Fitting an antibody to a Leptospiraceae anti-sigma factor antagonist

A tyrosine sits on a loop of the target, an anti-sigma factor antagonist from a Leptospiraceae bacterium, beside a leucine and acidic residues. Nearby helices offer lysines, serines and hydrophobic side chains. The binder is an antibody Fv. All structures and binding effects here are computed, and none is measured.

Target, possibly one domain of the protein: MVEFEHINHPTHTIIALKGEVDLYGVGDLKKELMKYIEENKDSINSLAIDMSQLKYMDSSGIALMANLQKKVKAQGGKFYLLAVNEDIMNVLRLSALDSFFNIHESADALP

Starting Fv: VH: EVQLVESGGGLVQPGGSLRLSCAASGFTISDYYMDWVRQAPGKGLEWVADVPTLRGGAIYNQRFKGRFTLSVDRSKNTLYLQMNSLRAEDTAVYYCARIARTTRGFDYWGQGTLVTVSS VL: DIQMTQSPSSLSASVGDRVTITCKASQDIFDDLAWYQQKPGKAPKLLIYSADSLQTGVPSRFSGSGSGTDFTLTISSLQPEDFATYYCQQYDDHPWTFGQGTKVEIK

Co-folded model of the target and the binder:
Amino acid sequence: MVEFEHINHPTHTIIALKGEVDLYGVGDLKKELMKYIEENKDSINSLAIDMSQLKYMDSSGIALMANLQKKVKAQGGKFYLLAVNEDIMNVLRLSALDSFFNIHESADALP
Amino acid sequence: EVQLVESGGGLVQPGGSLRLSCAASGFTISDYYMDWVRQAPGKGLEWVADVPTLRGGAIYNQRFKGRFTLSVDRSKNTLYLQMNSLRAEDTAVYYCARIARTTRGFDYWGQGTLVTVSS
Amino acid sequence: DIQMTQSPSSLSASVGDRVTITCKASQDIFDDLAWYQQKPGKAPKLLIYSADSLQTGVPSRFSGSGSGTDFTLTISSLQPEDFATYYCQQYDDHPWTFGQGTKVEIK
């Protein structure tokens, strides 16, 4: 089961993921995140997904991250992944998406 | 070249059991969700089950409640479907299929194996 | 379970015709919809994913549209190899479910 929360930040919209993202839970997560982005489209200059509390993510979760990046960029914004661990980085490599995302260690490292 | 080859189908009496195999080549099965989908003669497609082949934890269509079991032998790059307590309505071609990593559709299917449940 | 209803169940068409097949979901599935082509004696083949995205290697005469509950597959100029049965499938929530199929036959 995956949960998320909005983290207040002066210049970036940060959403922290918690739990596990797999094929069985990604649909609900997608609906909630896409709804959030659409409802806030005029105020999102950048969106960062913080993965520091994420226990697991597979290719279904990586596909969702790619869709979020497309959505945010279509609205003129920038998209980031934060705190991607080695296991998730391996999933990115298997999906040929390891250079596709802007990855930083934390919100403090964002430009 | 990605290939999926099903085997193990055949004629079986009601109440019998069969184990279907799906041998994968051209990719590592543990990197994907793998599914079984069936098609009764002259009918449409019906999803049977899927499994994240690395972590396990298959999910089944509830209409097969307790009768079908997925398993994976990662060393043989092979998916299995154990079917027990077979009924005439289980007569179908059984396909294994791979869920695409980034697009989420079934991007590769095997040729299917026919299971006939008849007295 | 999410029910997928295709229309029509069958149609007859000539080479060169524009063919439209619809698929309706019993609840909002966002864009989590795929289209497949199946020829007799063969496994299904993925045509469209995410409602409107063309699978690699599929001819551009195939296109998909829709979101939410109403979806359409279009073949802009039917070719002889396009006579087949077409299925929609949702992957929004388990169990994955298919439409009943649409058979496209030669007129």

Numbering runs sequentially along each chain, without an antibody numbering scheme. Antibody residues are marked heavy-chain or light-chain, and all others belong to the target. Each round mutates the parent, the best design so far, and is compared with it.

Round 1. How would you characterise the binding outcome of heavy-chain P52D + I59Y? Prediction: greatly improved binding. In CDR-H2, heavy-chain Pro52 and Ile59 both rest against Tyr24. Heavy-chain Tyr59 keeps that contact with a broader, aromatic surface, while heavy-chain Asp52 makes a backbone hydrogen bond to Tyr24, despite lying near the like-charged Asp58. Light-chain Asp31 also pairs with Lys70, and light-chain His94 reaches Leu23. A better fit around Tyr24 is plausible, though neither mutation can be credited alone. This becomes the parent.

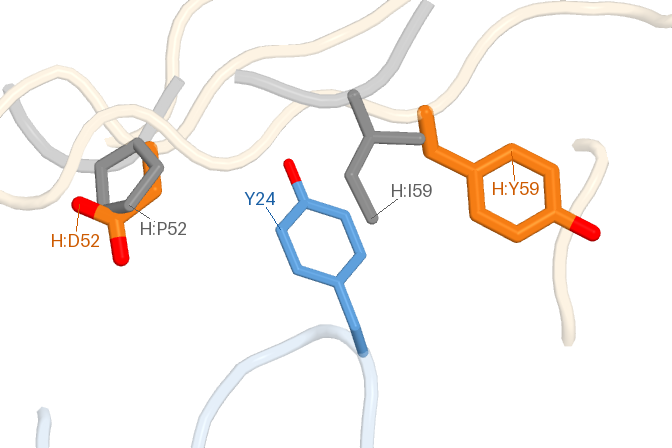
Heavy-chain P52D + I59Y beside Tyr24, with old side chains gray, new ones orange and target residues blue. In every panel, a dashed line is a polar contact in that particular model; only those that persist from model to model count as bonds in the text.

Round 2. Is heavy-chain T103I affinity-enhancing, affinity-reducing or neutral? Prediction: affinity-enhancing. Heavy-chain Thr103, in CDR-H3, has no lasting contact, whereas isoleucine settles against Leu23, Ser60 and Ala63. Heavy-chain Thr102 also meets Ala63, though heavy-chain Arg101 leaves Ser59. The larger, nonpolar side chain probably fills space between the target's loop and helix. The mutation is carried forward.

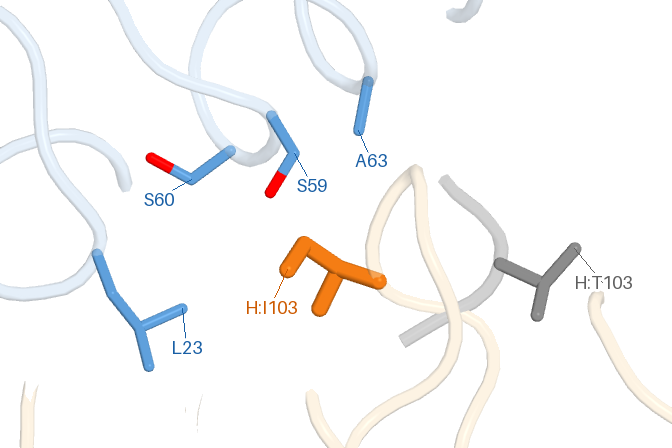
Heavy-chain T103I with Leu23, Ser59, Ser60 and Ala63.

Round 3. Should you expect light-chain D32N + D92F to leave binding intact, or change it? Prediction: change it, much for the worse. These aspartates, in CDR-L1 and CDR-L3, form salt bridges with Lys30. Light-chain Asn32 instead hydrogen-bonds to Asn67, light-chain Phe92 lies along Lys30 and Lys31, and light-chain Phe30 slips off Lys30. Neutral contacts seem a poor exchange for charge pairing on this basic helix. The parent stays.

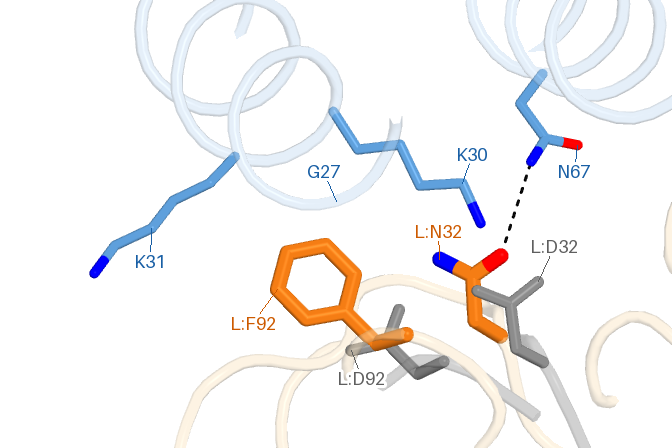
Light-chain D32N + D92F with Lys30, Lys31 and Asn67.

Round 4. Does heavy-chain D31N + D52V retain less affinity than the parent? Prediction: yes, far less. In CDR-H1, heavy-chain Asp31 leans on Leu94, which asparagine only grazes. Heavy-chain Val52 removes the charge near Asp22 and Asp58 but finds no stable contact. Heavy-chain Tyr33 loses its packing with Tyr24, and heavy-chain Asp50 its hydrogen bonds there. That loosening may outweigh any relief of repulsion, and the pair is dropped.

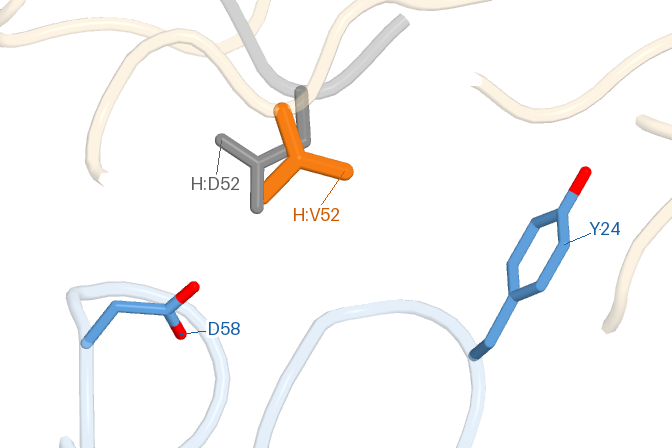
Heavy-chain D52V with Tyr24 and Asp58.

Round 5. What is the binding outcome of heavy-chain Y33S + light-chain F30W? Prediction: severely impaired binding. Heavy-chain Tyr33, in CDR-H1, nestles against Leu23, Tyr24 and Asp58, hydrogen-bonding to Asp58 and the Leu23 backbone. Light-chain Phe30 covers Lys30 and Met34. Serine is probably too short and tryptophan may crowd the helix, but the variant has no reliable modelled placement to check this against. Neither is kept.

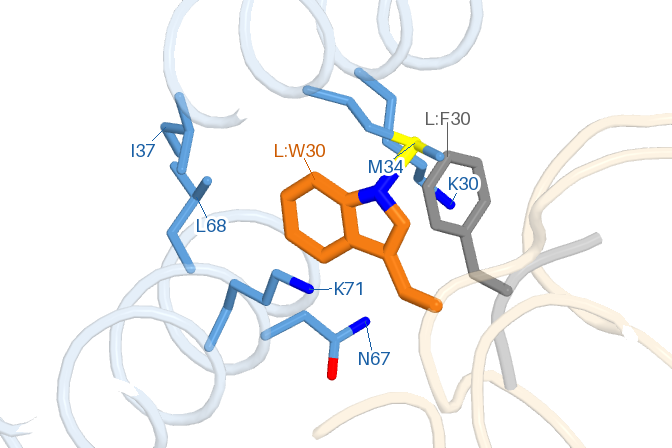
Light-chain F30W with Lys30, Met34 and neighbouring target residues.

Round 6. How would you classify the effect of heavy-chain R101L + light-chain H94G on affinity? Prediction: strongly affinity-reducing. Heavy-chain Leu101 keeps arginine's contact with Leu94 and adds Ser59, but cannot replace its hydrogen bond to Ser95. Light-chain Gly94 gives up histidine's packing against Leu23 and Tyr24, and heavy-chain Asp50 loses its backbone hydrogen bond to Tyr24. Either mutation could be responsible, and the parent stands.

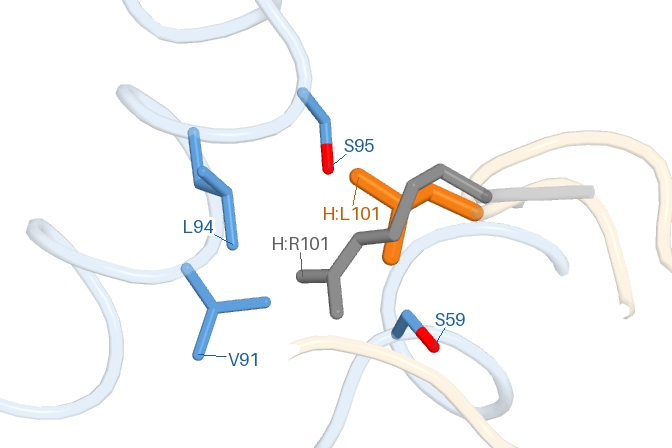
Heavy-chain R101L with Ser59, Leu94 and Ser95.

Round 7. Will heavy-chain T102E + light-chain D31R preserve binding or alter it? Prediction: alter it, much for the worse. Heavy-chain Thr102 touches the nonpolar Ala63 and Leu97, and light-chain Asp31 pairs with Lys70. Glutamate would bring charge to a greasy patch, and arginine would face another positive charge. These remain inferences, since the variant's position on the target is uncertain. Both are discarded.

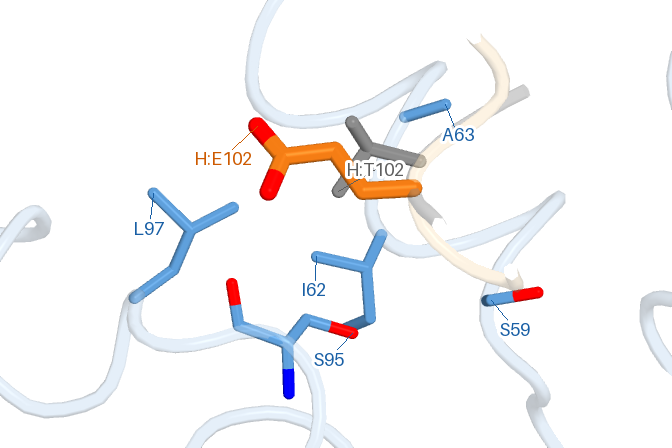
Heavy-chain T102E, laid onto the parent's pose, with Ser59, Ala63 and Leu97.

Round 8. Does heavy-chain Y33F hold less affinity than the parent? Prediction: yes, far less. Phenylalanine still fits against Leu23, Tyr24 and Asp58, but without the hydroxyl, the hydrogen bonds to Asp58 and the Leu23 backbone disappear. This single mutation suggests that the ring alone is insufficient. The tyrosine stays.

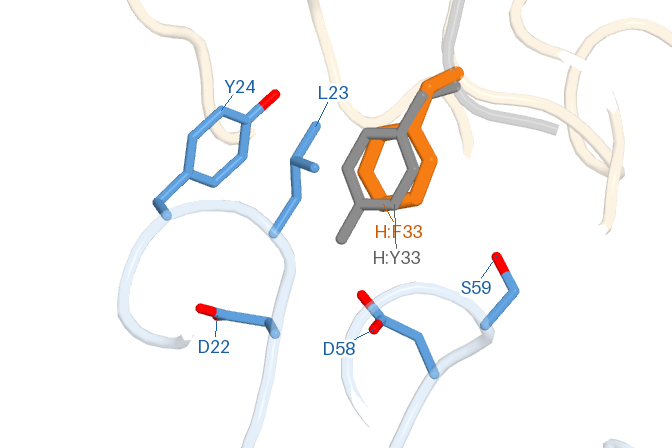
Heavy-chain Y33F with Leu23, Tyr24 and Asp58.

Round 9. How does binding fare with heavy-chain R101Q + T102A? Prediction: improved binding. Heavy-chain Gln101 trades arginine's hydrogen bond to Ser95 for one to Ser59, while lying against Leu94 and Ser95. Heavy-chain Ala102 gives up threonine's contacts with Ala63 and Leu97, but its backbone hydrogen-bonds to Ser59, which heavy-chain Ile103 now touches too. Together, the smaller side chains may let CDR-H3 sit more snugly on Ser59. This becomes the parent.

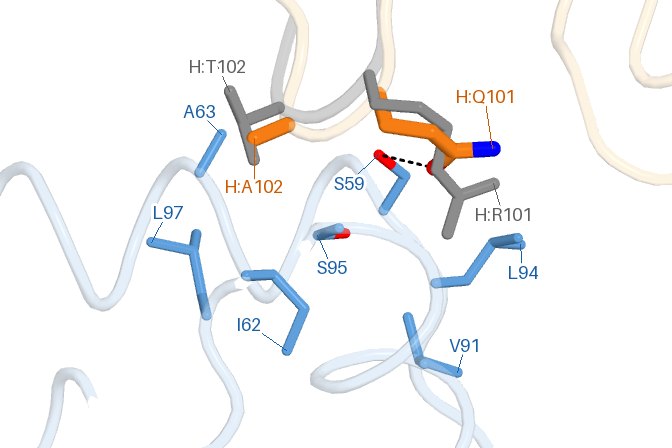
Heavy-chain R101Q + T102A with Ser59, Ala63, Leu94, Ser95 and Leu97.

Round 10. Does heavy-chain Y33L + A58L enhance affinity, reduce it or leave it alone? Prediction: reduce it sharply. Of the tyrosine's contacts, heavy-chain Leu33 keeps only packing with Leu23. In CDR-H2, heavy-chain Leu58 makes a backbone hydrogen bond to Tyr24, which alanine only brushes, but heavy-chain Asp50 loses hold of Tyr24. The new bond apparently cannot offset these losses, and the pair is set aside.

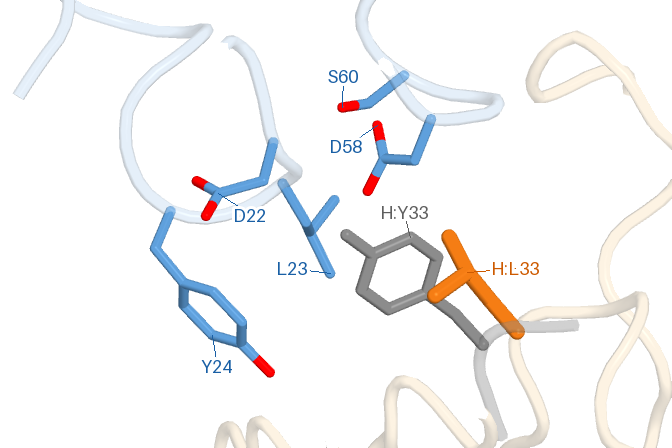
Heavy-chain Y33L with Leu23, Tyr24 and Asp58.

Round 11. Should you expect heavy-chain Y33L alone to leave binding intact, or change it? Prediction: change it, much for the worse. Leucine again reaches only Leu23, and heavy-chain Asp50 again loses its hydrogen bonds to Tyr24. New contacts, such as heavy-chain Arg104 on Leu97, do not compensate. This mutation is enough for a large loss, probably because it removes both ring and hydroxyl. The parent is unchanged.

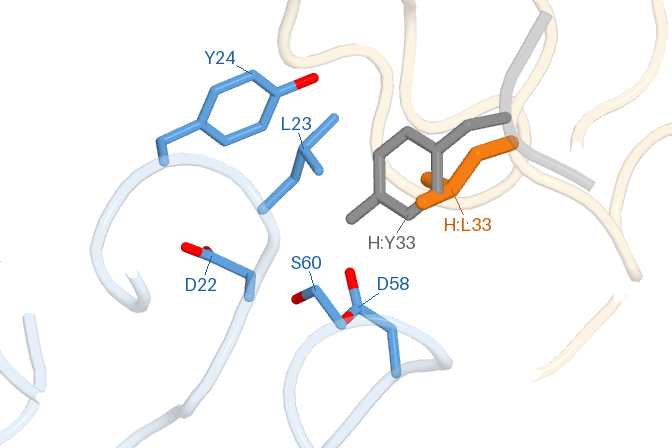
Heavy-chain Y33L as a single mutation, with Leu23, Tyr24 and Asp58.

Round 12. Does heavy-chain R55F + Q101N retain less affinity than the parent? Prediction: yes, far less. Heavy-chain Arg55, in CDR-H2, forms a salt bridge with Glu20 and lies against Tyr56. Phenylalanine cannot pair with that charge, and asparagine may fall short of Ser59, which heavy-chain Gln101 reaches. No dependable model of the complex emerges, so both explanations are tentative. Neither mutation is kept.

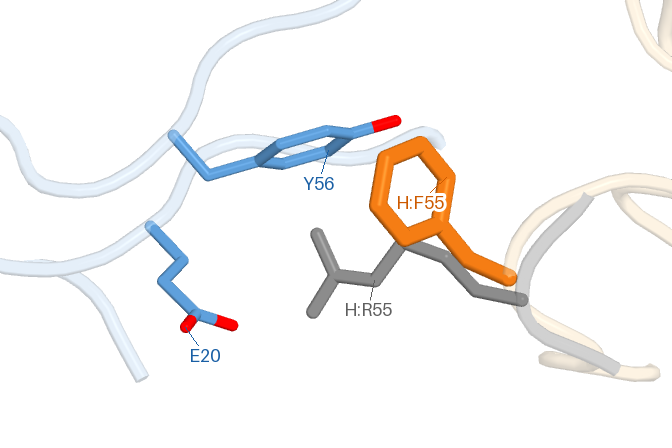
Heavy-chain R55F, laid onto the parent's pose, with Glu20 and Tyr56.

Round 13. How would you describe binding after heavy-chain D52Y + A58S? Prediction: impaired binding. Heavy-chain Tyr52 removes the charge near Asp22 and Asp58, yet only skims Tyr24, Tyr56 and Asp58. Heavy-chain Ser58, like alanine, hardly meets Tyr24, while heavy-chain Gly57 gains a backbone hydrogen bond to it. These contacts do not explain the decline. The parent stays.

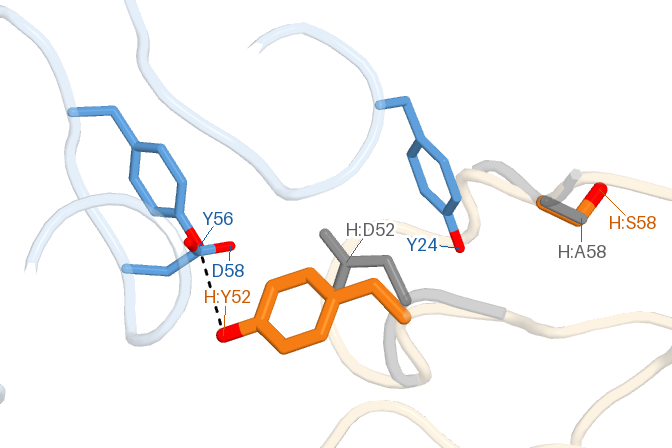
Heavy-chain D52Y + A58S with Tyr24, Tyr56 and Asp58.

Round 14. Would you class heavy-chain G57Y as affinity-enhancing, affinity-reducing or neutral? Prediction: roughly neutral. Glycine at this CDR-H2 position scarcely reaches Tyr24, whereas tyrosine presses against it and makes a backbone hydrogen bond. Why the added contact brings no clear gain is unexplained. The parent keeps its glycine.

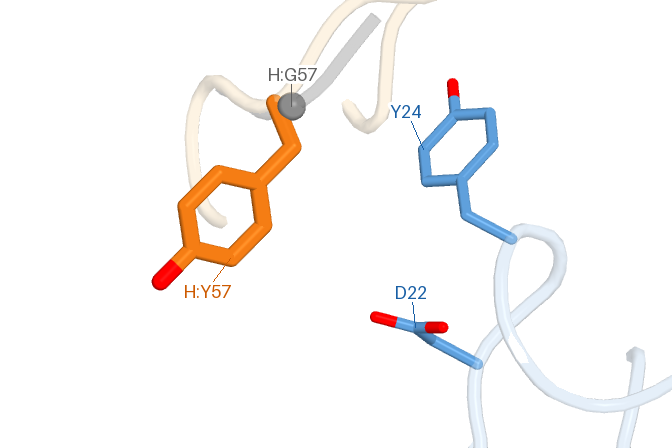
Heavy-chain G57Y with Asp22 and Tyr24.

Round 15. Will heavy-chain R55P leave binding as it is, or change it? Prediction: change it, much for the worse. Proline loses arginine's salt bridge with Glu20 and its packing against Tyr56, and makes no lasting contact of its own. The long, basic side chain probably matters, although proline may also distort the loop. The arginine stays.

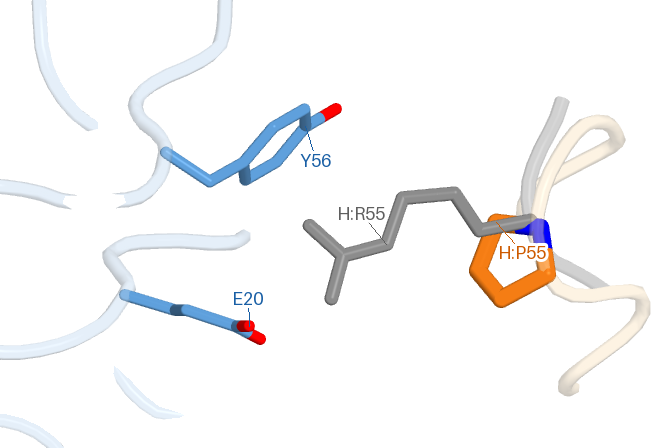
Heavy-chain R55P with Glu20 and Tyr56.

Round 16. Does heavy-chain A102T + I103T hold less affinity than the parent? Prediction: yes, far less. Heavy-chain Thr102 regains Leu97 but lacks alanine's backbone hydrogen bond to Ser59. Heavy-chain Thr103 loses isoleucine's fit against Leu23, Ser59, Ser60 and Ala63. This agrees with round 2, although the cost cannot be divided between the mutations. Both are dropped.

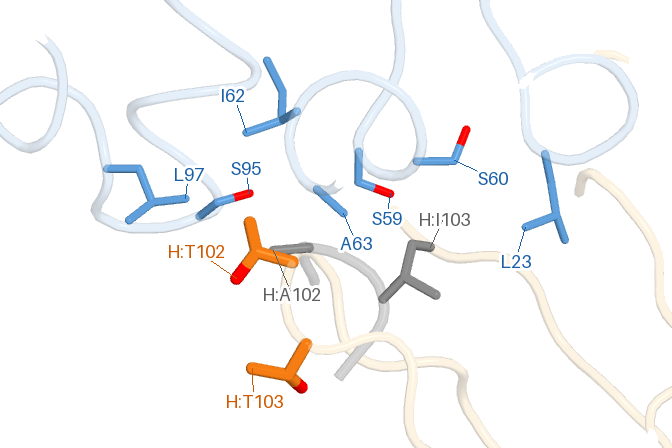
Heavy-chain A102T + I103T with Leu23, Ser59, Ser60, Ala63 and Leu97.

The best design comes from round 9 and carries heavy-chain P52D + I59Y + R101Q + T102A + T103I, with the light chain unchanged. Its interface is modelled with confidence, and its predicted binding is far better than the starting Fv's.

Final Fv: VH: EVQLVESGGGLVQPGGSLRLSCAASGFTISDYYMDWVRQAPGKGLEWVADVDTLRGGAYYNQRFKGRFTLSVDRSKNTLYLQMNSLRAEDTAVYYCARIAQAIRGFDYWGQGTLVTVSS VL: DIQMTQSPSSLSASVGDRVTITCKASQDIFDDLAWYQQKPGKAPKLLIYSADSLQTGVPSRFSGSGSGTDFTLTISSLQPEDFATYYCQQYDDHPWTFGQGTKVEIK

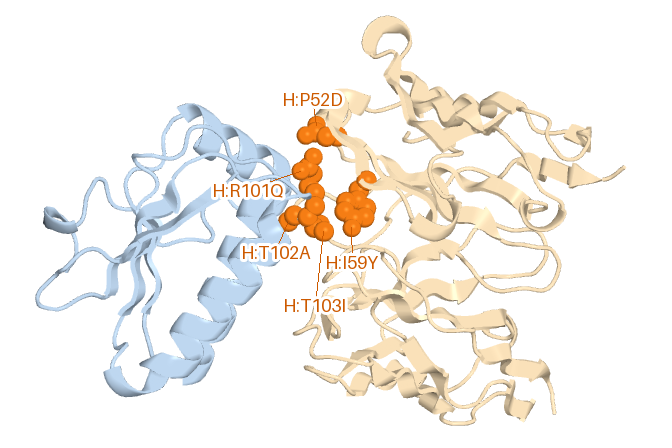
The whole final complex, with the target pale blue, the antibody pale orange and side chains that differ from the start as orange spheres.

What does this target want? Around Leu23, Tyr24 and Asp58, the predictions favor packing combined with hydrogen bonds, above all from heavy-chain Tyr33, supported by heavy-chain Asp50 and Tyr59 and light-chain His94 and Trp96. They favor heavy-chain Arg55 opposite Glu20 and Tyr56, and a hydrophobic heavy-chain Ile103 between Leu23 and Ala63. As a pair, polar heavy-chain Gln101 and small heavy-chain Ala102 suit Ser59. On evidence from paired mutations, the predictions also favor acidic light-chain residues facing Lys30 and Lys70.

They argue against removing the heavy-chain Tyr33 hydroxyl, giving up salt bridges, or returning heavy-chain Ile103 to threonine. Nor do they reward every tidy-looking change: both variants that replace heavy-chain Asp52 fare worse despite its acidic neighbours, and extra bulk at heavy-chain position 57 brings no clear predicted gain.